# Side-chain substitutions at a nanobody interface with pyridoxamine 5'-phosphate oxidase

The target, pyridoxamine 5'-phosphate oxidase from Patulibacter (possibly a single domain of it): MSTSLDGRPAELLTGVNFATVVTQDPDGRPHASVAWVHTDGTSVLLNSAEGRRWPRQLRDRGEALVVVRSEENPYEYVEIRARLVEDTHEGAREQIDELSHKYLGKDYPFLQPGEQRIRFGLAPTEVAHRGG

The starting binder, a 116-residue nanobody: QVQLQESGGGLVQAGGSLRLSCVASGRTLSFDVLVWFRQAPGKERKFVAAIVIEVAFYAESVKGRFTISRDNAKNTVHLQMNSLKPEDTAVYYCHSQDVIREEEYWGKGTQVTVSS

Structure prediction before any mutation:
């Protein structure tokens, strides 16, 4: 059992692959959302906006499951159980632009008036790589 | 397009076990959020267990007694129910959520009755 984001797990997070972010309501029911993802080798890096369900649920429990499936090999994926360690608006607009360049090749084009972006850092507690 | 069919319900004595199955057709559900719900007469439908890829989630009332699993080769999800209690009596529904397409599908349900 590993908590490090290195090797193939890190490649999946740094590559152009989509994350499924799984958060839970108070009853324990999981909810899944698609998100852009990255890593600095230590944390899972995510971005969202105020007023959405999965940021609220992530904050409420302080944990999430993040699954990243390879776009090159749909049978390959990484499952990351992680705890919330960074939750800030600081640098969040810059981060979503960086993510947008990774996924779309340009600055984030969908920012709405009054929208407040959030930068999340999640520390892995368990990393499992499958199908590789 | 996706159809879900539950099976494995029935009448069982308290303390007994049942294994529910839900077979999907139409497409592979390997990355869907697969959920079992239950609904007792006159009550709201309630979350029982879910599996996302290979990670299971449980309602507190069933932890330690129920186990959810999946068989991707057969496009099937299972709910193993042990140490059954009369309060587990309900119609059990299989549910699938396609996160990318924002589509969800429900089975028709299977009755579980636990006698004291």
């Amino acid at each position: 059992m590993s908590t490090s984001l290195d090797g193939r797990p890190a490649e999946l997070l740094t590559g152009v692959n989509f994350a499924t972010v799984v958060t839970q309501d108070p009853d324990g029911r999981p909810h899944a959302s698609v998100a852009w993802v990255h890593t600095d080798g230590t944390s899972v890096l995510l971005n969202s906006a105020e007023g959405r369900r999965w940021p609220r649920q992530l904050r409420d429990r302080g944990e999430a499951l993040v699954v990243v499936r390879s776009e090159e090999n749909p049978y390959e994926y990484v499952e990351i159980r992680a705890r919330l360690v960074e939750d800030t608006h600081e640098g969040a607009r810059e981060q979503i632009d960086e993510l947008s360049h990774k996924y779309l090749g340009k600055d984030y084009p969908f920012l709405q008036p009054g929208e407040q972006r959030i930068r999340f850092g999640l520390a892995p507690t368990e990393v499992a790589h499958r199908g590789g | 397009q996706v159809q879900l069919q539950e099976s494995g319900g029935g009448l069982v004595q308290a303390g007994g076990s049942l294994r529910l199955s839900c077979v999907a057709s139409g497409r592979t559900l390997s990355f869907d959020v697969l959920v079992w719900f239950r609904q007792a007469p006159g009550k709201e439908r309630k979350f029982v267990a879910a599996i996302v890829i290979e990670v299971a989630f449980y309602a507190e009332s069933v932890k330690g007694r129920f186990t959810i699993s999946r068989d991707n080769a057969k496009n099937t999800v299972h709910l193993q129910m042990n140490s059954l209690k009369p309060e587990d009596t309900a119609v059990y529904y299989c549910h699938s959520q396609d996160v990318i397409r924002e589509e969800e599908y429900w089975g028709k349900g299977t009755q579980v009755t636990v006698s004291s």

The site lay mostly on target strands, where the nonpolar Val22, Pro30, Ala32, Leu65 and Val67 were accompanied by Tyr77 and the charged Arg29, Arg69, Glu79 and Arg130. The nanobody met it with its three complementarity-determining regions (CDRs) and framework residues Phe37 and Phe47. Numbering runs sequentially along each chain and follows no antibody scheme.

All structures and effects described here were computed from models of the interface, and none was measured. Each mutant was built from the current lead, initially the starting design, and compared with it. Substituted residues are always the nanobody's.

## CDR1 and CDR2

The first mutant changed phenylalanine 31 to glutamate and alanine 50 to isoleucine. Phe31 had rested on target Arg69, and Ala50 on target Pro30. The complex was predicted to bind far less tightly than the starting design, which remained the lead. No reliable pose emerged. Isoleucine may have crowded Pro30, although the lost aromatic ring could also have contributed.

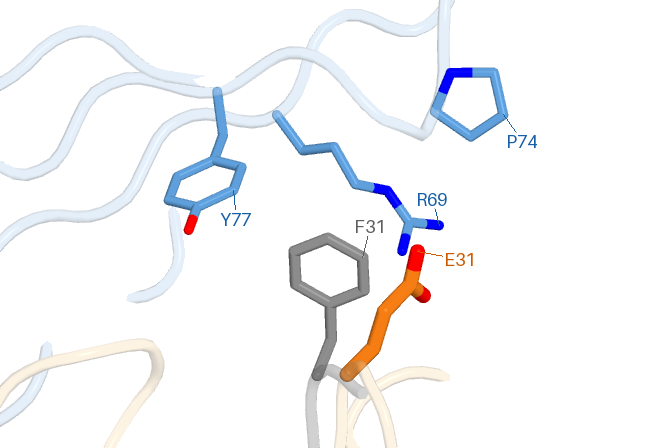
Phenylalanine 31 to glutamate, laid onto the earlier pose near target Arg69, Pro74 and Tyr77, with the old side chain gray, the new one orange and target residues blue. The close-ups each come from a single predicted structure, whose polar contacts are dashed; the text goes by what most predictions agree on, which may be fewer bonds.

In CDR2, valine 52 to leucine was paired with glutamate 54 to asparagine. Val52 had contacted target Val22 and Pro30, while Glu54 formed a salt bridge with target Arg130. The modelled grip loosened, and the pair was dropped. Leu52 retained only Val22, and Asn54 merely grazed target Tyr77, Glu79 and Arg130. A neutral amide cannot form a salt bridge, a plausible but unisolated cost.

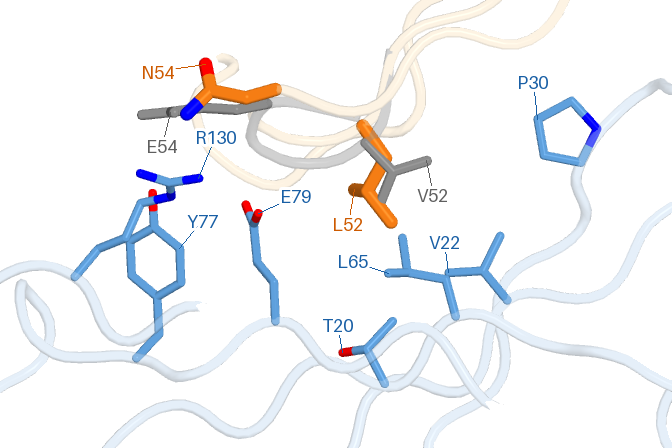
Valine 52 to leucine and glutamate 54 to asparagine, with target Val22, Pro30, Glu79 and Arg130.

## Around target Pro30 and Ala32

Next came valine 33 to leucine in CDR1 and glutamine 97 to tyrosine in CDR3. Both old residues had brushed target Ala32, and Val33 also brushed Pro30. The prediction, in short, was better binding, and both were carried forward. Leu33 packed against target Pro30 and His31, whereas Tyr97 remained marginal and nanobody Val52 left Pro30. Leucine's longer reach may have filled a gap, though neither substitution was tested alone.

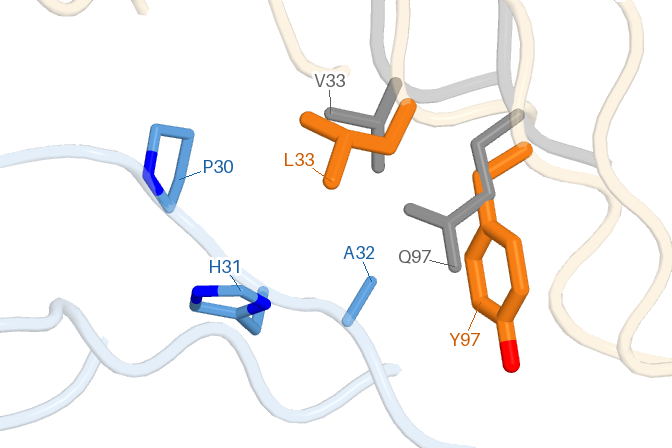
Valine 33 to leucine and glutamine 97 to tyrosine, with target Pro30, His31 and Ala32.

Valine 99, a CDR3 residue then lying against target Thr20, Ala32 and Ser33, was changed to proline. The computed complex bound more tightly, and this mutant became the current lead. Pro99 kept only Ala32, so contacts did not explain the gain. Its ring may have restrained the loop in a suitable shape.

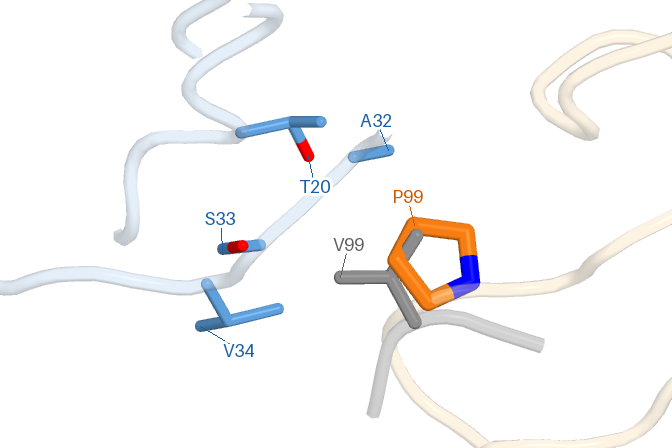
Valine 99 to proline, with target Thr20, Ala32, Ser33 and Val34.

Phenylalanine 57 to tryptophan in CDR2 accompanied isoleucine 100 to valine in CDR3. Phe57 had covered target Val22, Gln24 and Pro30, while Ile100 scarcely reached target Val34. The predicted grip tightened, and both were retained. Trp57 preserved those contacts and added target Leu65, and Val100 stayed peripheral. Nanobody Leu33 gained target Ala32, while Val52 lost target Val22. The broader indole ring was a plausible, though unproven, source of the improvement.

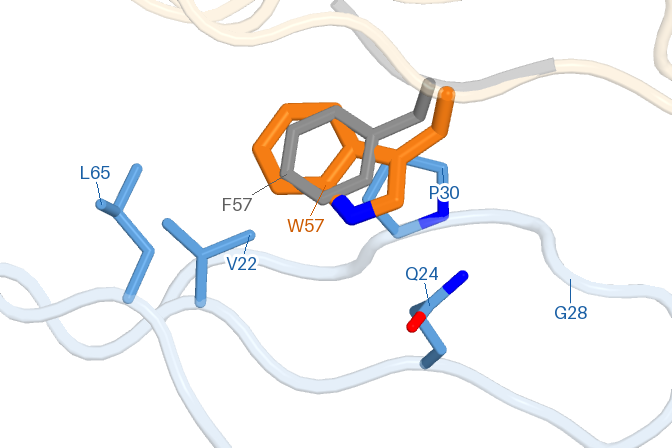
Phenylalanine 57 to tryptophan, with target Val22, Gln24, Pro30 and Leu65.

## CDR2 and the neighbouring loops

The following mutant changed valine 52 to alanine and valine 55 to alanine. Both valines had packed against target Leu65, and Val55 also against target Arg81. Much weaker binding was forecast, and the lead stood. Ala52 only skimmed target Glu79, while Ala55 kept Leu65 alone. Shortening both side chains probably left this nonpolar surface poorly covered.

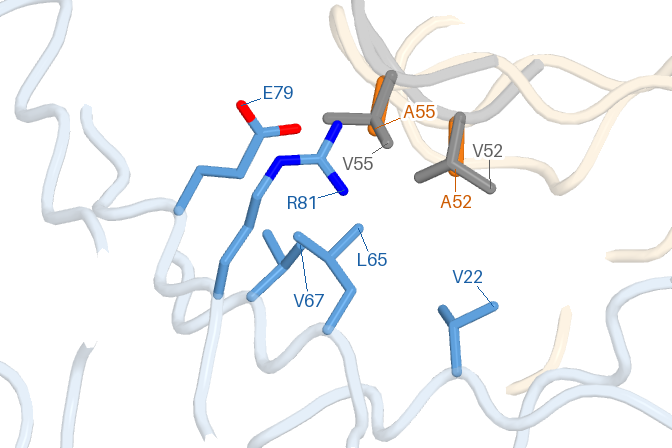
Valine 52 and valine 55 to alanine, with target Val22, Leu65, Val67, Glu79 and Arg81.

Glutamate 54 to aspartate was then combined with tryptophan 57 to asparagine. Glu54 had bridged to target Arg130, close to the like-charged target Glu79, and Trp57 had extended from target Pro30 to Leu65. The complex was expected to bind far less tightly, and neither substitution was kept. Its pose was uncertain. A shorter acid might miss Arg130, and a small amide could hardly replace the indole surface.

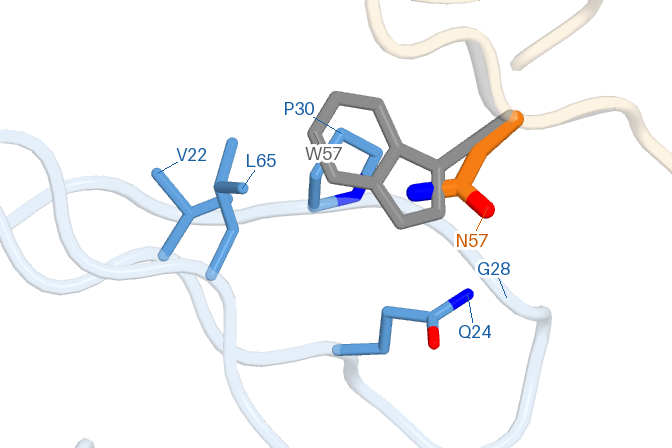
Tryptophan 57 to asparagine, laid onto the earlier pose near target Val22, Gln24, Pro30 and Leu65.

Phenylalanine 31 to tyrosine was tested with alanine 50 to glutamine. Phe31 now lay against target Arg69 and Tyr77, and Ala50 still against Pro30. The modelled grip loosened greatly, leaving the lead unchanged. Again no dependable pose was obtained. Since tyrosine preserves the ring, suspicion fell on the enlargement of position 50, a feature shared with the first mutant.

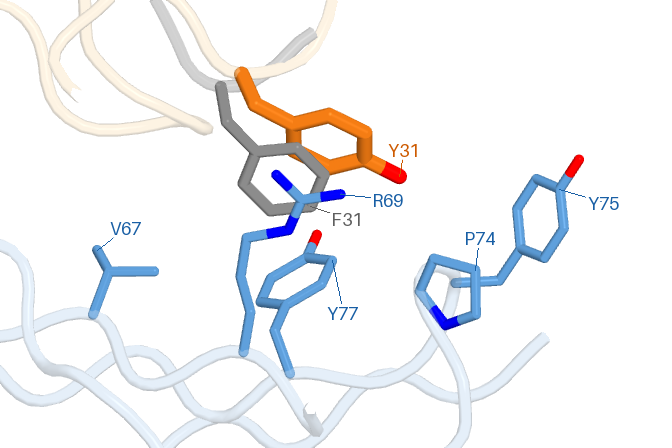
Phenylalanine 31 to tyrosine, laid onto the earlier pose near target Arg69, Pro74 and Tyr77.

In CDR3, tyrosine 97 to methionine was joined by proline 99 to glutamate. Tyr97 had touched target Ala32 lightly, and Pro99 had packed on it. Binding was likely to be much worse, so the pair was discarded. Met97 made no steady contact, Glu99 still met Ala32, and nanobody Ile53 lost contact with target Glu79. A flexible, charged side chain may have suited the small nonpolar Ala32 poorly.

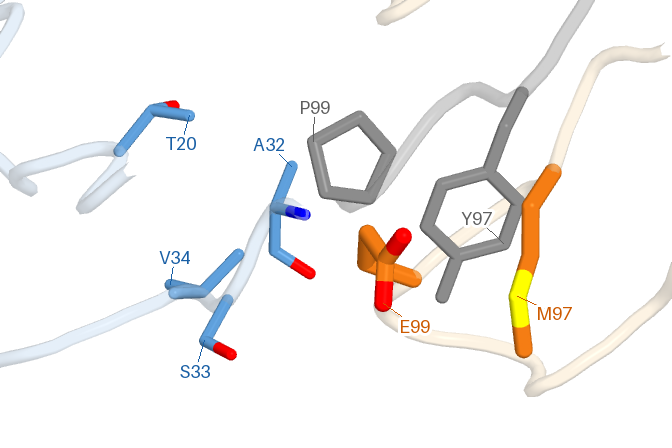
Tyrosine 97 to methionine and proline 99 to glutamate, with target Thr20, Ala32, Ser33 and Val34.

## From target Val22 to Glu79

Threonine 28 to serine in CDR1 was paired with valine 52 to leucine. Thr28 had no stable target contact, and Val52 had rested on target Leu65. The complex was predicted to bind more tightly, and this mutant became the current lead. Ser28 made no steady contact either, Leu52 lightly touched target Thr20, Val22, Leu65 and Val67, and nanobody Ile53 lost target Glu79. These contacts offered no clear explanation. Leucine's earlier setback might therefore have reflected the accompanying Asn54 or the different background.

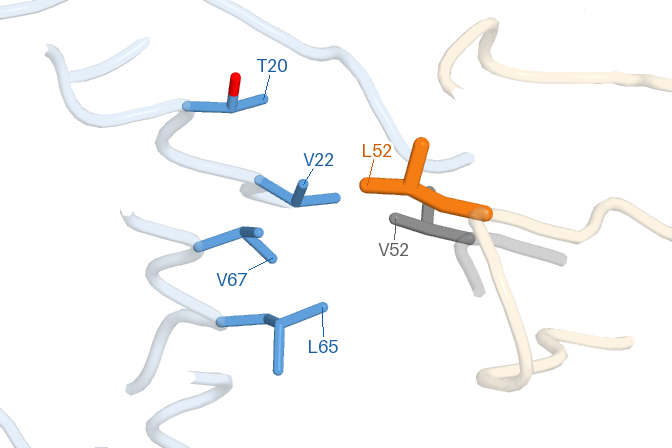
Valine 52 to leucine, with target Thr20, Val22, Leu65 and Val67.

Another mutant carried phenylalanine 31 to aspartate and valine 55 to isoleucine. Phe31 had contacted target Arg69 and Tyr77, and Val55 target Leu65. The computed grip neither tightened nor loosened appreciably, and the lead was kept. Asp31 formed a salt bridge with Arg69 and Ile55 added target Glu79, but nanobody Glu54 lost its bridge to Arg130. Gains and losses may have cancelled. This tolerance of an acid at 31 further implicated position 50 in the first mutant.

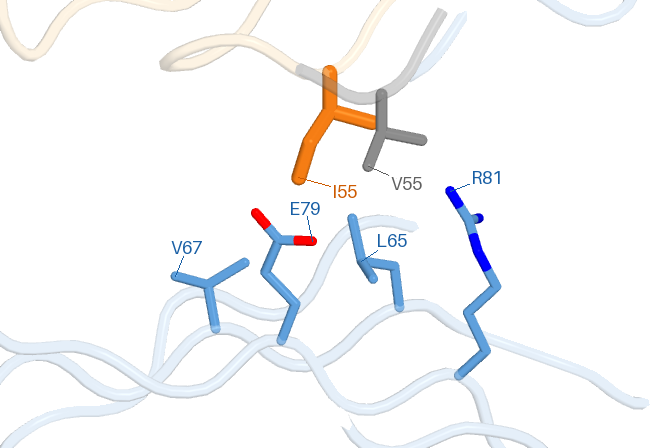
Valine 55 to isoleucine, with target Leu65, Val67, Glu79 and Arg81.

Isoleucine 53 to threonine in CDR2 came with tyrosine 97 to phenylalanine. Ile53 had leaned on target Tyr77, and Tyr97 had grazed Ala32. The prediction amounted to little change, and neither was adopted. Thr53 packed against target Val67, Tyr77 and Glu79, hydrogen-bonding to the last, while Phe97 settled on Ala32. Nanobody Leu52 gained Val67, and the Glu54 backbone hydrogen-bonded to Glu79. However, Glu54 now packed on Arg130 without a salt bridge, perhaps offsetting these additions.

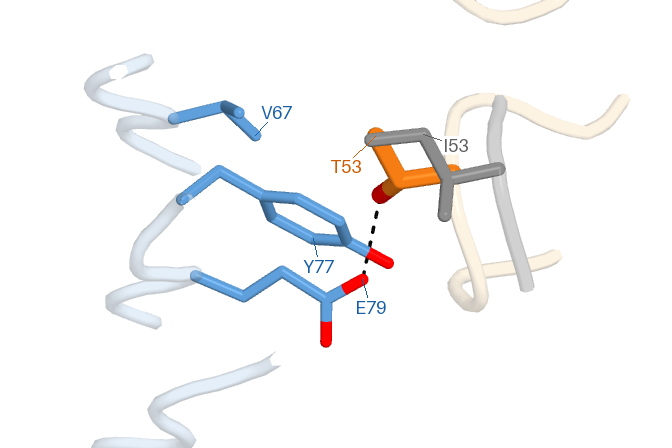
Isoleucine 53 to threonine, with target Val67, Tyr77 and Glu79.

## Positions 99, 52 and 57

Proline 99, still against target Ala32, was changed to tyrosine alone. The modelled complex bound far less tightly, and proline was retained. Tyr99 hydrogen-bonded to target Thr20 and packed against Thr20, Ala32 and Val34, so contacts alone did not account for the loss. Together with the valine and glutamate results, this suggested that compactness and backbone restraint mattered more here.

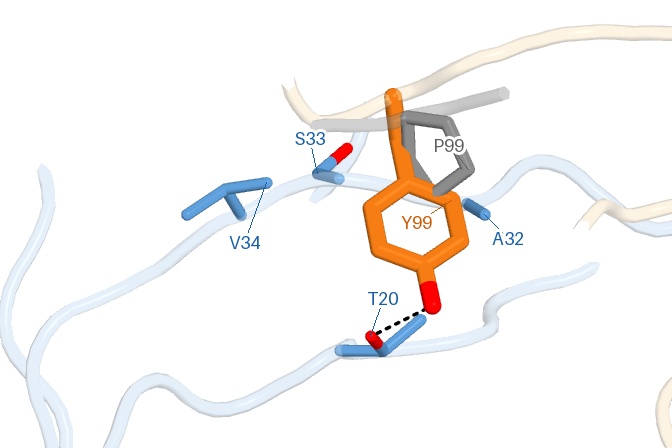
Proline 99 to tyrosine, with target Thr20, Ala32, Ser33 and Val34.

Leucine 52 to valine was combined with tryptophan 57 to isoleucine. Leu52 had lightly touched the patch around target Val22 and Val67, and Trp57 had covered target Val22, Gln24, Pro30 and Leu65. The predicted grip loosened sharply, and the lead stood. Val52 grazed only target Thr20 and Val22, and Ile57 kept only Leu65. Nanobody residues 53 to 55 found new partners, but Phe31 lost target Tyr77, Ala50 lost Pro30 and Glu54 lost its salt bridge. Because valine had served in earlier leads, the missing ring was the likelier cause.

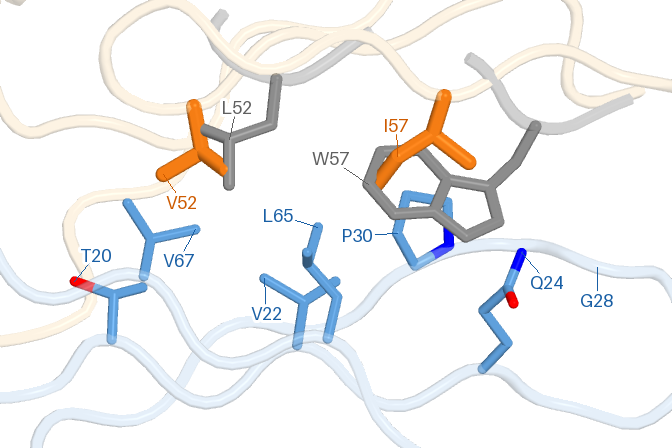
Leucine 52 to valine and tryptophan 57 to isoleucine, with target Val22, Gln24, Pro30, Leu65 and Val67.

Tryptophan 57, with those same contacts, was also changed to asparagine by itself. The forecast was much worse binding, and tryptophan stayed. No credible pose was found. This substitution alone thus sufficed to disrupt the model, probably by removing a broad nonpolar face.

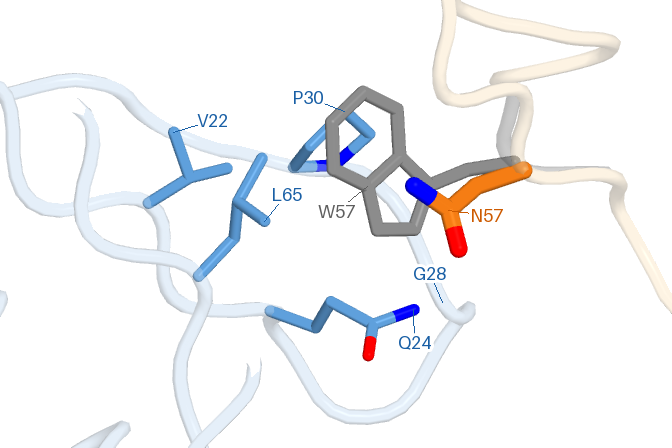
Tryptophan 57 to asparagine, laid onto the earlier pose beside target Val22, Gln24, Pro30 and Leu65.

## The resulting interface

The best design overall: QVQLQESGGGLVQAGGSLRLSCVASGRSLSFDLLVWFRQAPGKERKFVAAILIEVAWYAESVKGRFTISRDNAKNTVHLQMNSLKPEDTAVYYCHSYDPVREEEYWGKGTQVTVSS

It differed from the start at Ser28, Leu33, Leu52, Trp57, Tyr97, Pro99 and Val100. It was predicted to bind far better, with a confidently modelled interface.

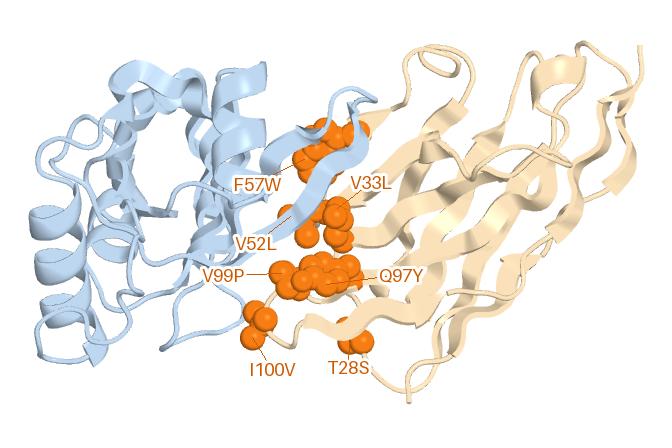
The whole final complex, with the target pale blue, the nanobody pale orange and side chains that differ from the start as orange spheres.

The predictions favored nonpolar coverage around target Pro30. This came from a large aromatic at nanobody position 57, ideally tryptophan reaching Leu65, with leucine at 33, alanine at 50 and the unvaried framework Phe37 and Phe47. Proline was preferred at 99, against target Ala32, as were aliphatic side chains larger than alanine at 52 and 55. Glutamate at 54 suited target Arg130, although its salt bridge could be traded for other contacts. Positions 31 and 53, facing target Arg69 and Tyr77, accepted some polar replacements.

The models argued against removing the ring at 57 or placing tyrosine at 99. On the weaker evidence of paired substitutions, they also disfavored enlarging 50, charging 99, shortening or neutralizing 54, and trimming 52 and 55 together. Additional contacts did not by themselves mean tighter predicted binding.